Nanobody design against a peptidase M10 metallopeptidase domain

The starting design is a 114-residue nanobody (VHH) that sits on a patch of strands and loops of its target, a peptidase M10 metallopeptidase domain-containing protein from the Terrabacteria group. All structures and outcomes here come from computation, not experiment.

Target: MPATREKVRLHLKVLENPDIPIGKMVNAMSEVYSTAGLDVEIVSTETLNLPHLKDVDVGTCTMGNITDEQKELFEYRNNVNDNELTVYFVRSTIPPYNGCAAHPLQRPGAVVTRVASVWTLGHEIGHVLGLQHVNNNDQLMTGNGTGNITNPPPDLNSSEIDTMRNSQYTTPN

Starting design: QVQLVESGGGLVQAGGSLRLSCAASGSTLSDYTTGWYRQAPGKQRELVAAITSSGKLYYADSVKGRFTLSRDNAKNTVYLQMNSLKPEDTAVYYCNVNKERDYWGQGTQVTVSS

Modelled complex:
Amino acid sequence: MPATREKVRLHLKVLENPDIPIGKMVNAMSEVYSTAGLDVEIVSTETLNLPHLKDVDVGTCTMGNITDEQKELFEYRNNVNDNELTVYFVRSTIPPYNGCAAHPLQRPGAVVTRVASVWTLGHEIGHVLGLQHVNNNDQLMTGNGTGNITNPPPDLNSSEIDTMRNSQYTTPN
Amino acid sequence: QVQLVESGGGLVQAGGSLRLSCAASGSTLSDYTTGWYRQAPGKQRELVAAITSSGKLYYADSVKGRFTLSRDNAKNTVYLQMNSLKPEDTAVYYCNVNKERDYWGQGTQVTVSS
């Protein structure tokens, strides 16, 4: 059966540039996602001047407990289509995570911090596409922090690949 | 090289107070989120308090109103003032800087006797 390639389309919203250049994070994500037959497309990049949201409160970073600051931040999605995702590059979260994929209903996206690893972008978008943590540092979705990934590039397993390709946020090429 | 040196731990009666200090070298604490974690035997390390570069504060619910985190930028030092201590506060307390990875101090033991 021929494999069909699909894509995930990202809009980047930059409040603070990460220490690792965004281009390197996108390339690292693309390397891993290619093994799932997924192309990563950057649709737009926009700088946001929102000093009060540079250190964003994400609470427990869970889908059921979206903070008021998360709600405000995720309103910044002009010209983002329903099947596209936003990524907000911020200075930090409170509590301090490297990223957070919790998002308001119907506003899919993630937050990535200044101190994120090169793998964090792909990891957080994996959550948006329906993936859960695993207890394995060789895999992109390790729950032990992407700074602890061993034997890079990290892996996606076949169940994860099926989940990503069945997401409403991955579309046919 | 980031180095974090904690001090101020010890044995104290319930209801008492301690002040933990963490002096840093190799990194400017005010540029990053810094704070304190604790770990009791057999438990996972948990975040106690953190302060961002902009000065936003976080406290775990279990310590809110009893603990105060502060930062002295001139001394490159963070403090944890721990009041109304309870036996359940007994743990090793670790200073933390959240940079490209988490950096940790050696830990300081806090023991609260009833």

Numbering is sequential along each chain and follows no antibody scheme. In the binder's CDR2, Thr52, Ser54 and Lys56 all hydrogen-bond to target Asp55. Lys56 also forms a salt bridge with target Glu69, Ser53 hydrogen-bonds to target Arg91, and Tyr58 lies against target Ile94 and Pro95. Framework Leu47 touches the same proline. In CDR1, the Asp31 backbone bonds to target Arg114, and Tyr32 rests on target Arg114 and Val115. Thr33 of CDR1 and Asn98 of CDR3 both meet target Pro96.

1. For the N98R variant, we'd expect binding to be stronger than the starting design's. In CDR3, arginine keeps the contact with target Pro96 and adds a hydrogen bond to the target's own Asn98, probably thanks to its longer reach. Elsewhere, binder Ala50 settles against Pro96, while binder Tyr32 loses target Val115. This variant becomes the current lead.

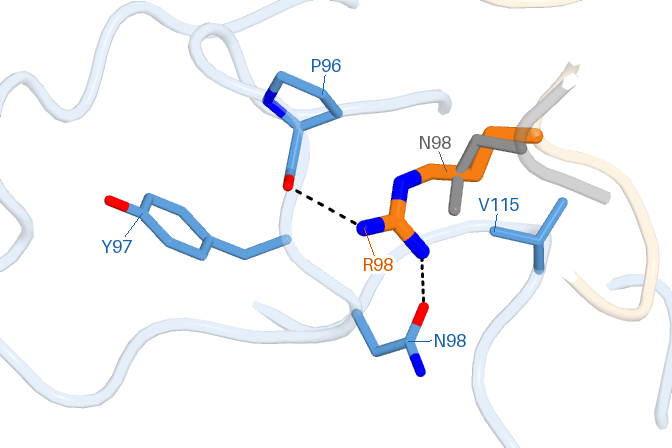
N98R beside target Pro96, Tyr97, Asn98 and Val115, with the old side chain gray, the new one orange and target residues blue. In every panel, a dashed line is a polar contact in that particular model; the text follows the consensus of the predictions, so the two can differ.

2. The prediction is that Y58F leaves binding about unchanged. Phenylalanine covers target Ile94 and Pro95 as tyrosine does, which suggests that the ring does the work at this CDR2 position and the hydroxyl adds little. The current lead keeps Tyr58.

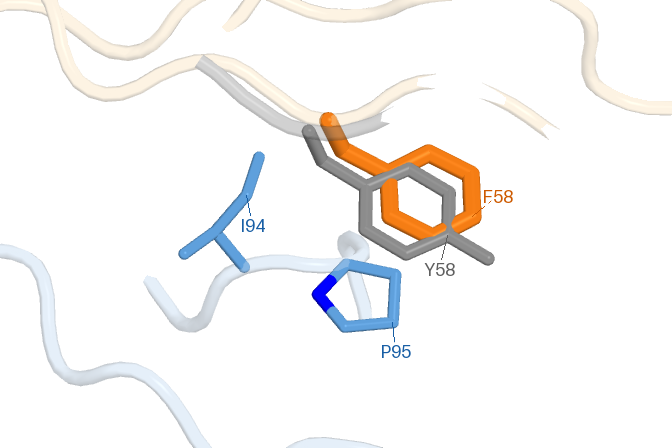
Y58F with target Ile94 and Pro95.

3. With T52N, S54M and K99R, the binder is predicted to bind far less avidly. In the current lead, Thr52 and Ser54 hydrogen-bond to target Asp55, while Lys99 only grazes target Val115. The variant cannot be placed reliably, so its contacts are unknown. Removing two hydroxyls beside the aspartate is a plausible cause, but no substitution is isolated and none is kept.

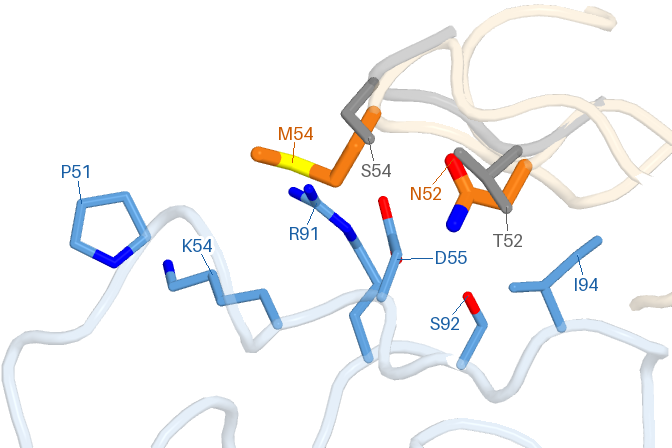
T52N and S54M laid onto the earlier design's pose, near target Asp55, Arg91 and Ile94.

4. Variant S54T gives a large predicted loss of affinity and is dropped. Binder Ser54 holds target Asp55 with two hydrogen bonds, one involving backbone. Threonine retains a hydroxyl, yet no dependable bound arrangement emerges. Its extra methyl may crowd the site or turn the hydroxyl away.

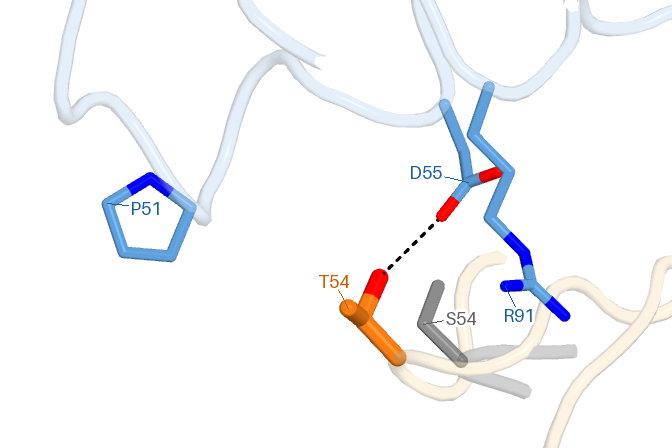
S54T with target Pro51, Asp55 and Arg91.

5. The Y32D variant is improved in its modelled binding. Tyr32 of CDR1 merely leans on target Arg114, whereas aspartate forms a salt bridge with it. A complementary charge appears to suit this loop arginine better than a ring does. The current lead now carries Y32D and N98R.

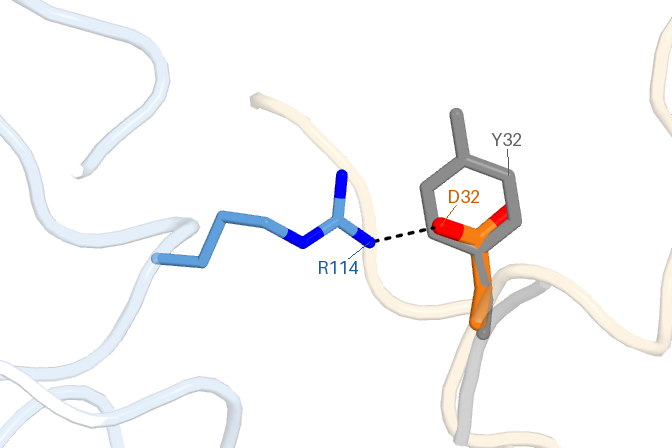
Y32D with target Arg114.

6. If S53R, R98F and K99A are tested together, they are expected to come out far behind the current lead. They replace the binder side chains that hydrogen-bond to target Arg91 and Asn98, along with a lysine that brushes target Val115, and no convincing complex forms. An arginine at position 53 could be repelled by Arg91, though this variant alone cannot assign the blame. The current lead stands.

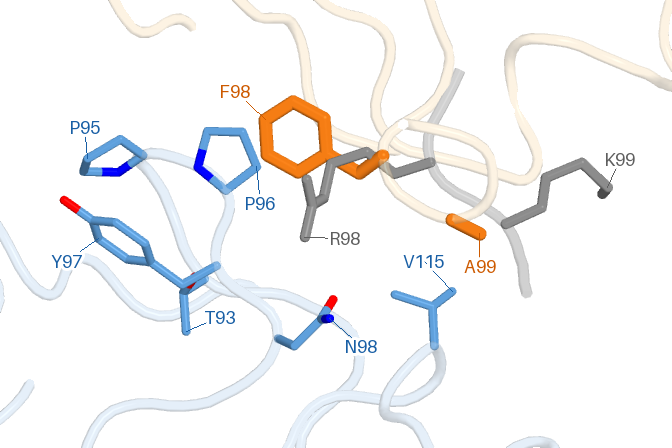
R98F and K99A superimposed on the earlier design's pose, near target Pro96, Tyr97, Asn98 and Val115.

7. For the variant with R98F, K99A and D102S, we'd expect stronger binding than the current lead's. Phe98 gives up the hydrogen bond to target Asn98 but nestles against target Pro96, Tyr97 and Val115, a largely nonpolar surface suited to a ring. Position 99 still only skims Val115, position 102 has no lasting contact before or after, and binder Leu47 and Ala50 no longer press on Pro96. Phe98 is the likeliest source of the gain, although it is not isolated. Since R98F and K99A also appear in variant 6, suspicion there falls on S53R. All three substitutions join Y32D in the current lead.

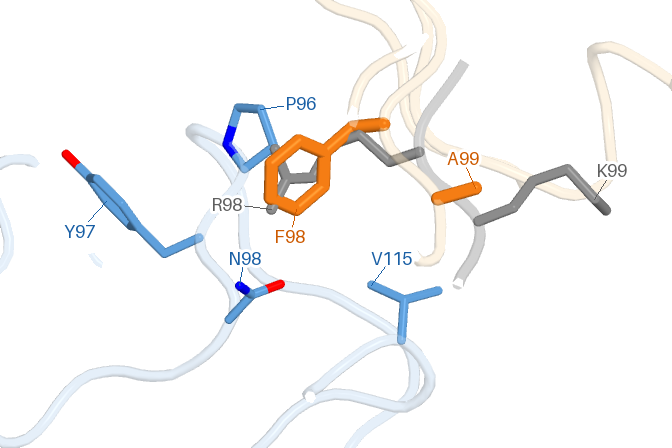
R98F and K99A with target Pro96, Tyr97, Asn98 and Val115.

8. The expectation is that F98W greatly weakens binding. Where phenylalanine fits against target Pro96, Tyr97 and Val115, tryptophan leaves the binder without a trustworthy placement. The double ring is probably too bulky for that space, and Phe98 stays.

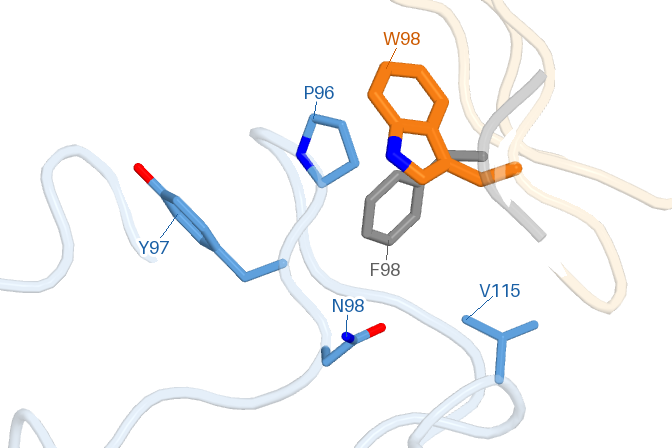
F98W laid onto the earlier design's pose, with target Pro96, Tyr97, Asn98 and Val115.

9. With R101E, the binder is predicted to hold the target much less avidly. Arg101 in CDR3 has no persistent contact with the target, yet reversing its charge leaves no well-defined complex. The contacts do not explain this result. Arg101 is retained.

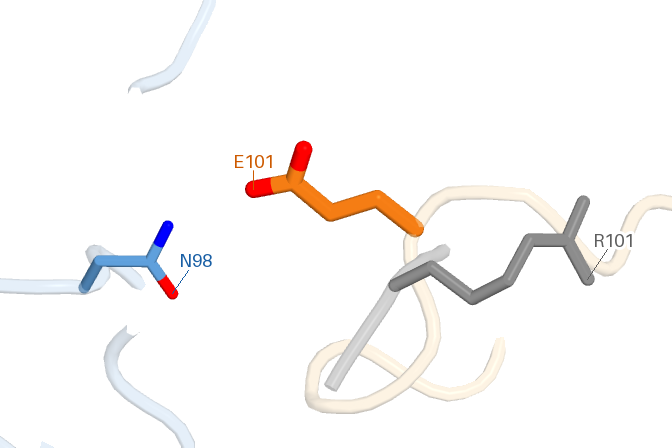
R101E overlaid on the earlier design's pose, with target Asn98.

10. Combining A50L, S54A and F98Y brings a steep loss of predicted affinity, with no credible binding mode. Alanine removes the hydroxyl facing target Asp55, leucine adds bulk where Ala50 just reaches target Ile94 and Pro96, and tyrosine adds a polar group to the ring beside target Tyr97 and Val115. Any of these could be responsible, and none is carried forward.

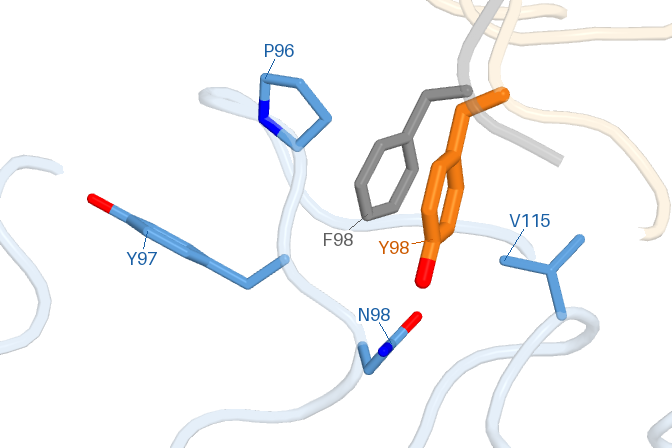
F98Y placed on the earlier design's pose, with target Pro96, Tyr97, Asn98 and Val115.

11. The variant with S54G, K56N and A99V is severely impaired in computed binding and is set aside. In the current lead, Lys56 bonds to the backbone of target His52 and Asp55, lies along Asp55 and pairs with Glu69. Asparagine lacks its reach and charge, and glycine lacks the hydroxyl of Ser54. These CDR2 changes seem likelier causes than valine at peripheral position 99, but the variant's position is too uncertain to tell.

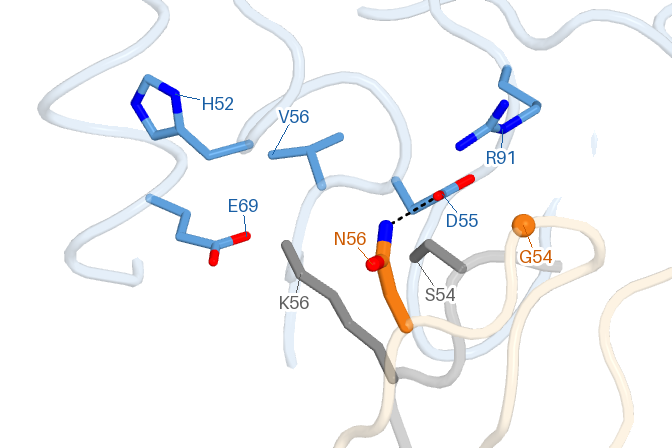
K56N and S54G with target His52, Asp55, Glu69 and Arg91.

12. If T33S, L57I and E100G are tested together, the prediction puts them far behind the current lead, which stays. Thr33 rests on target Pro96, while Leu57 and Glu100 make only glancing contact with target Ile94 and Val115, respectively. No reliable complex is available for comparison. Losing threonine's methyl may weaken the fit to the proline, or glycine may loosen CDR3.

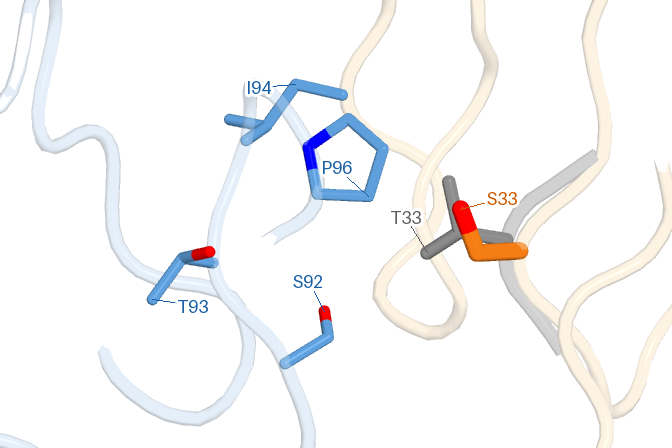
T33S laid onto the earlier design's pose, with target Ser92, Thr93, Ile94 and Pro96.

13. For the K56D variant, we'd expect binding to be far weaker than the current lead's. Aspartate cannot donate lysine's hydrogen bonds to the target backbone, and it would bring negative charge toward target Asp55 and Glu69. That mismatch probably explains why the binder finds no clear seat. Lys56 is kept.

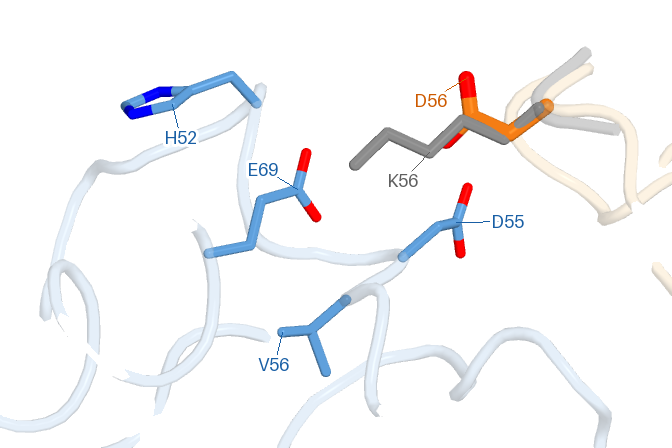
K56D superimposed on the earlier design's pose, with target His52, Asp55, Val56 and Glu69.

14. The prediction is that Y58T sharply weakens binding. Tyr58 spans target Ile94 and Pro95, and with threonine the bound arrangement becomes uncertain. Given that phenylalanine is tolerated, the missing ring surface is the likely cause. Tyr58 remains.

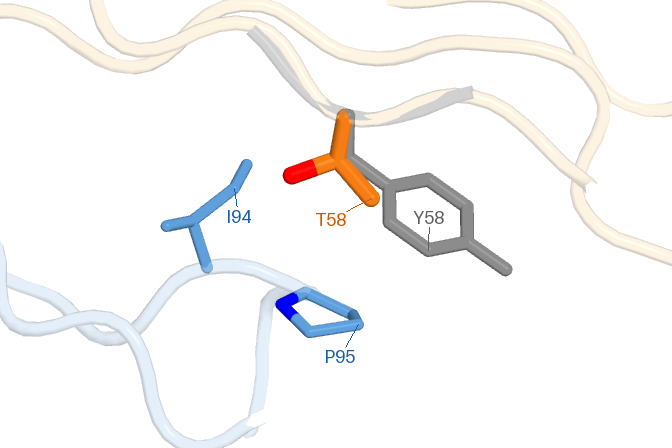
Y58T with target Ile94 and Pro95.

15. With D31P, the binder is expected to bind far less avidly. Asp31 hydrogen-bonds through its backbone to target Arg114, and the proline variant has no dependable placement. Proline restricts the backbone and lacks an amide hydrogen, so it may distort this stretch of CDR1. The substitution is dropped.

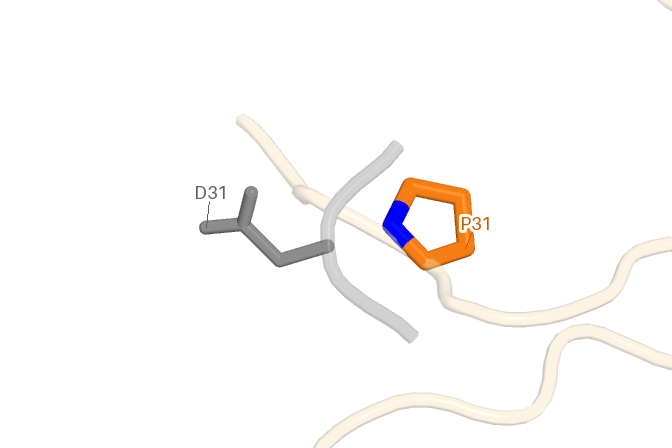
D31P, with no target residue close enough to be drawn.

16. The combination of D32G, T33Y and E100D gives a large predicted affinity loss and is not adopted. Glycine cannot make the salt bridge to target Arg114, and tyrosine puts a large ring where compact Thr33 meets target Pro96. E100D shortens a side chain that hardly reaches target Val115. The CDR1 pair looks more suspect, but there is no settled structure to confirm it.

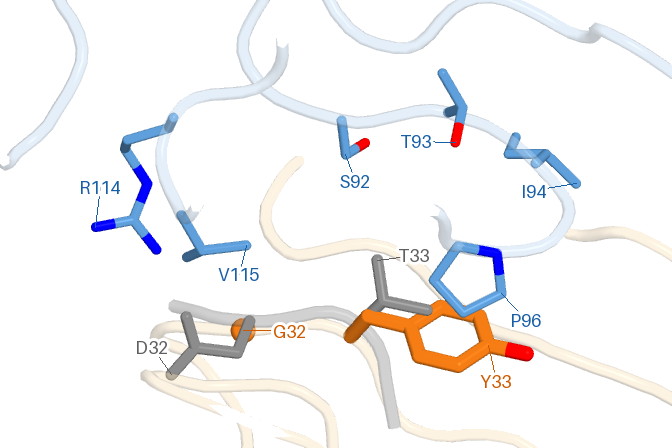
T33Y and D32G with target Ile94, Pro96, Arg114 and Val115.

17. The variant with D32W, Y58R and A99L is heavily impaired in modelled binding, and its contacts cannot be established. It removes the charge paired with target Arg114 and the ring over target Ile94 and Pro95, while enlarging a residue at the edge of target Val115. Either removal could be costly, though the effects cannot be separated. The current lead is unchanged.

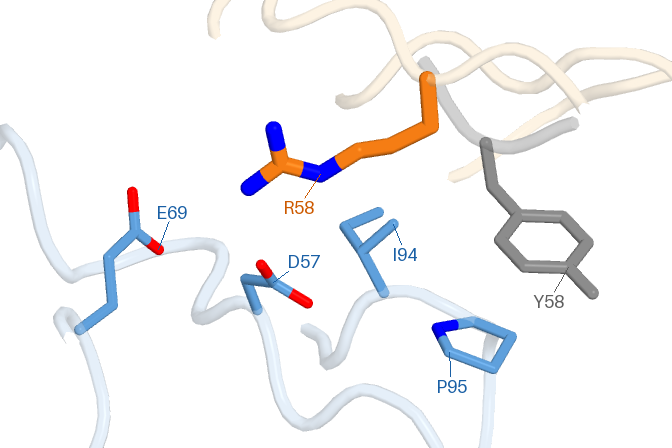
Y58R with target Asp57, Glu69, Ile94 and Pro95.

The best design overall is variant 7, which differs from the start by Y32D, N98F, K99A and D102S. It is predicted to bind far better than the starting design, and its interface is modelled with confidence.

Final design: QVQLVESGGGLVQAGGSLRLSCAASGSTLSDDTTGWYRQAPGKQRELVAAITSSGKLYYADSVKGRFTLSRDNAKNTVYLQMNSLKPEDTAVYYCNVFAERSYWGQGTQVTVSS

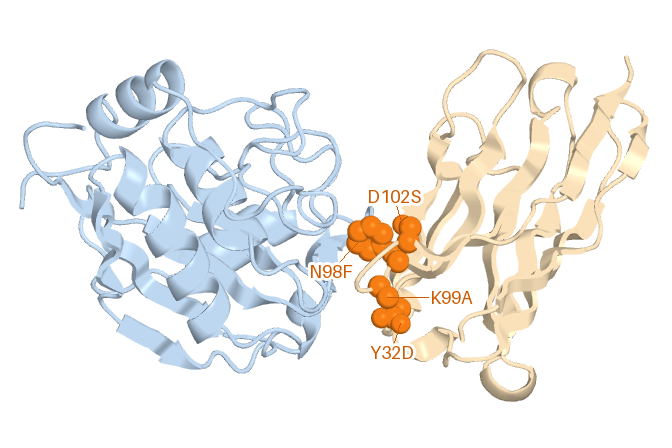
The final complex, with the target pale blue, the binder pale orange and side chains that differ from the start as orange spheres.

The predictions favor a binder whose CDR2 meets target Asp55 and Glu69 with hydrogen-bond donors and a long positive side chain, supplied here by Thr52, Ser54 and Lys56, while small, neutral Ser53 faces target Arg91. Across the target's stretch from Ile94 to Tyr97, they favor tyrosine or phenylalanine at binder position 58 and phenylalanine at 98, with Thr33 against target Pro96. Target Arg114 is best served, among the residues tried, by aspartate at binder position 32 and a backbone hydrogen bond from position 31. Support for Thr33, Thr52 and Ser53 is less direct, because they change only in combinations.

The predictions argue against threonine at binder position 54, negative charge at 56, loss of the ring at 58, tryptophan at 98, proline at 31 and probably arginine at 53. They also favor keeping Arg101 over glutamate, even though it makes no steady contact with the target.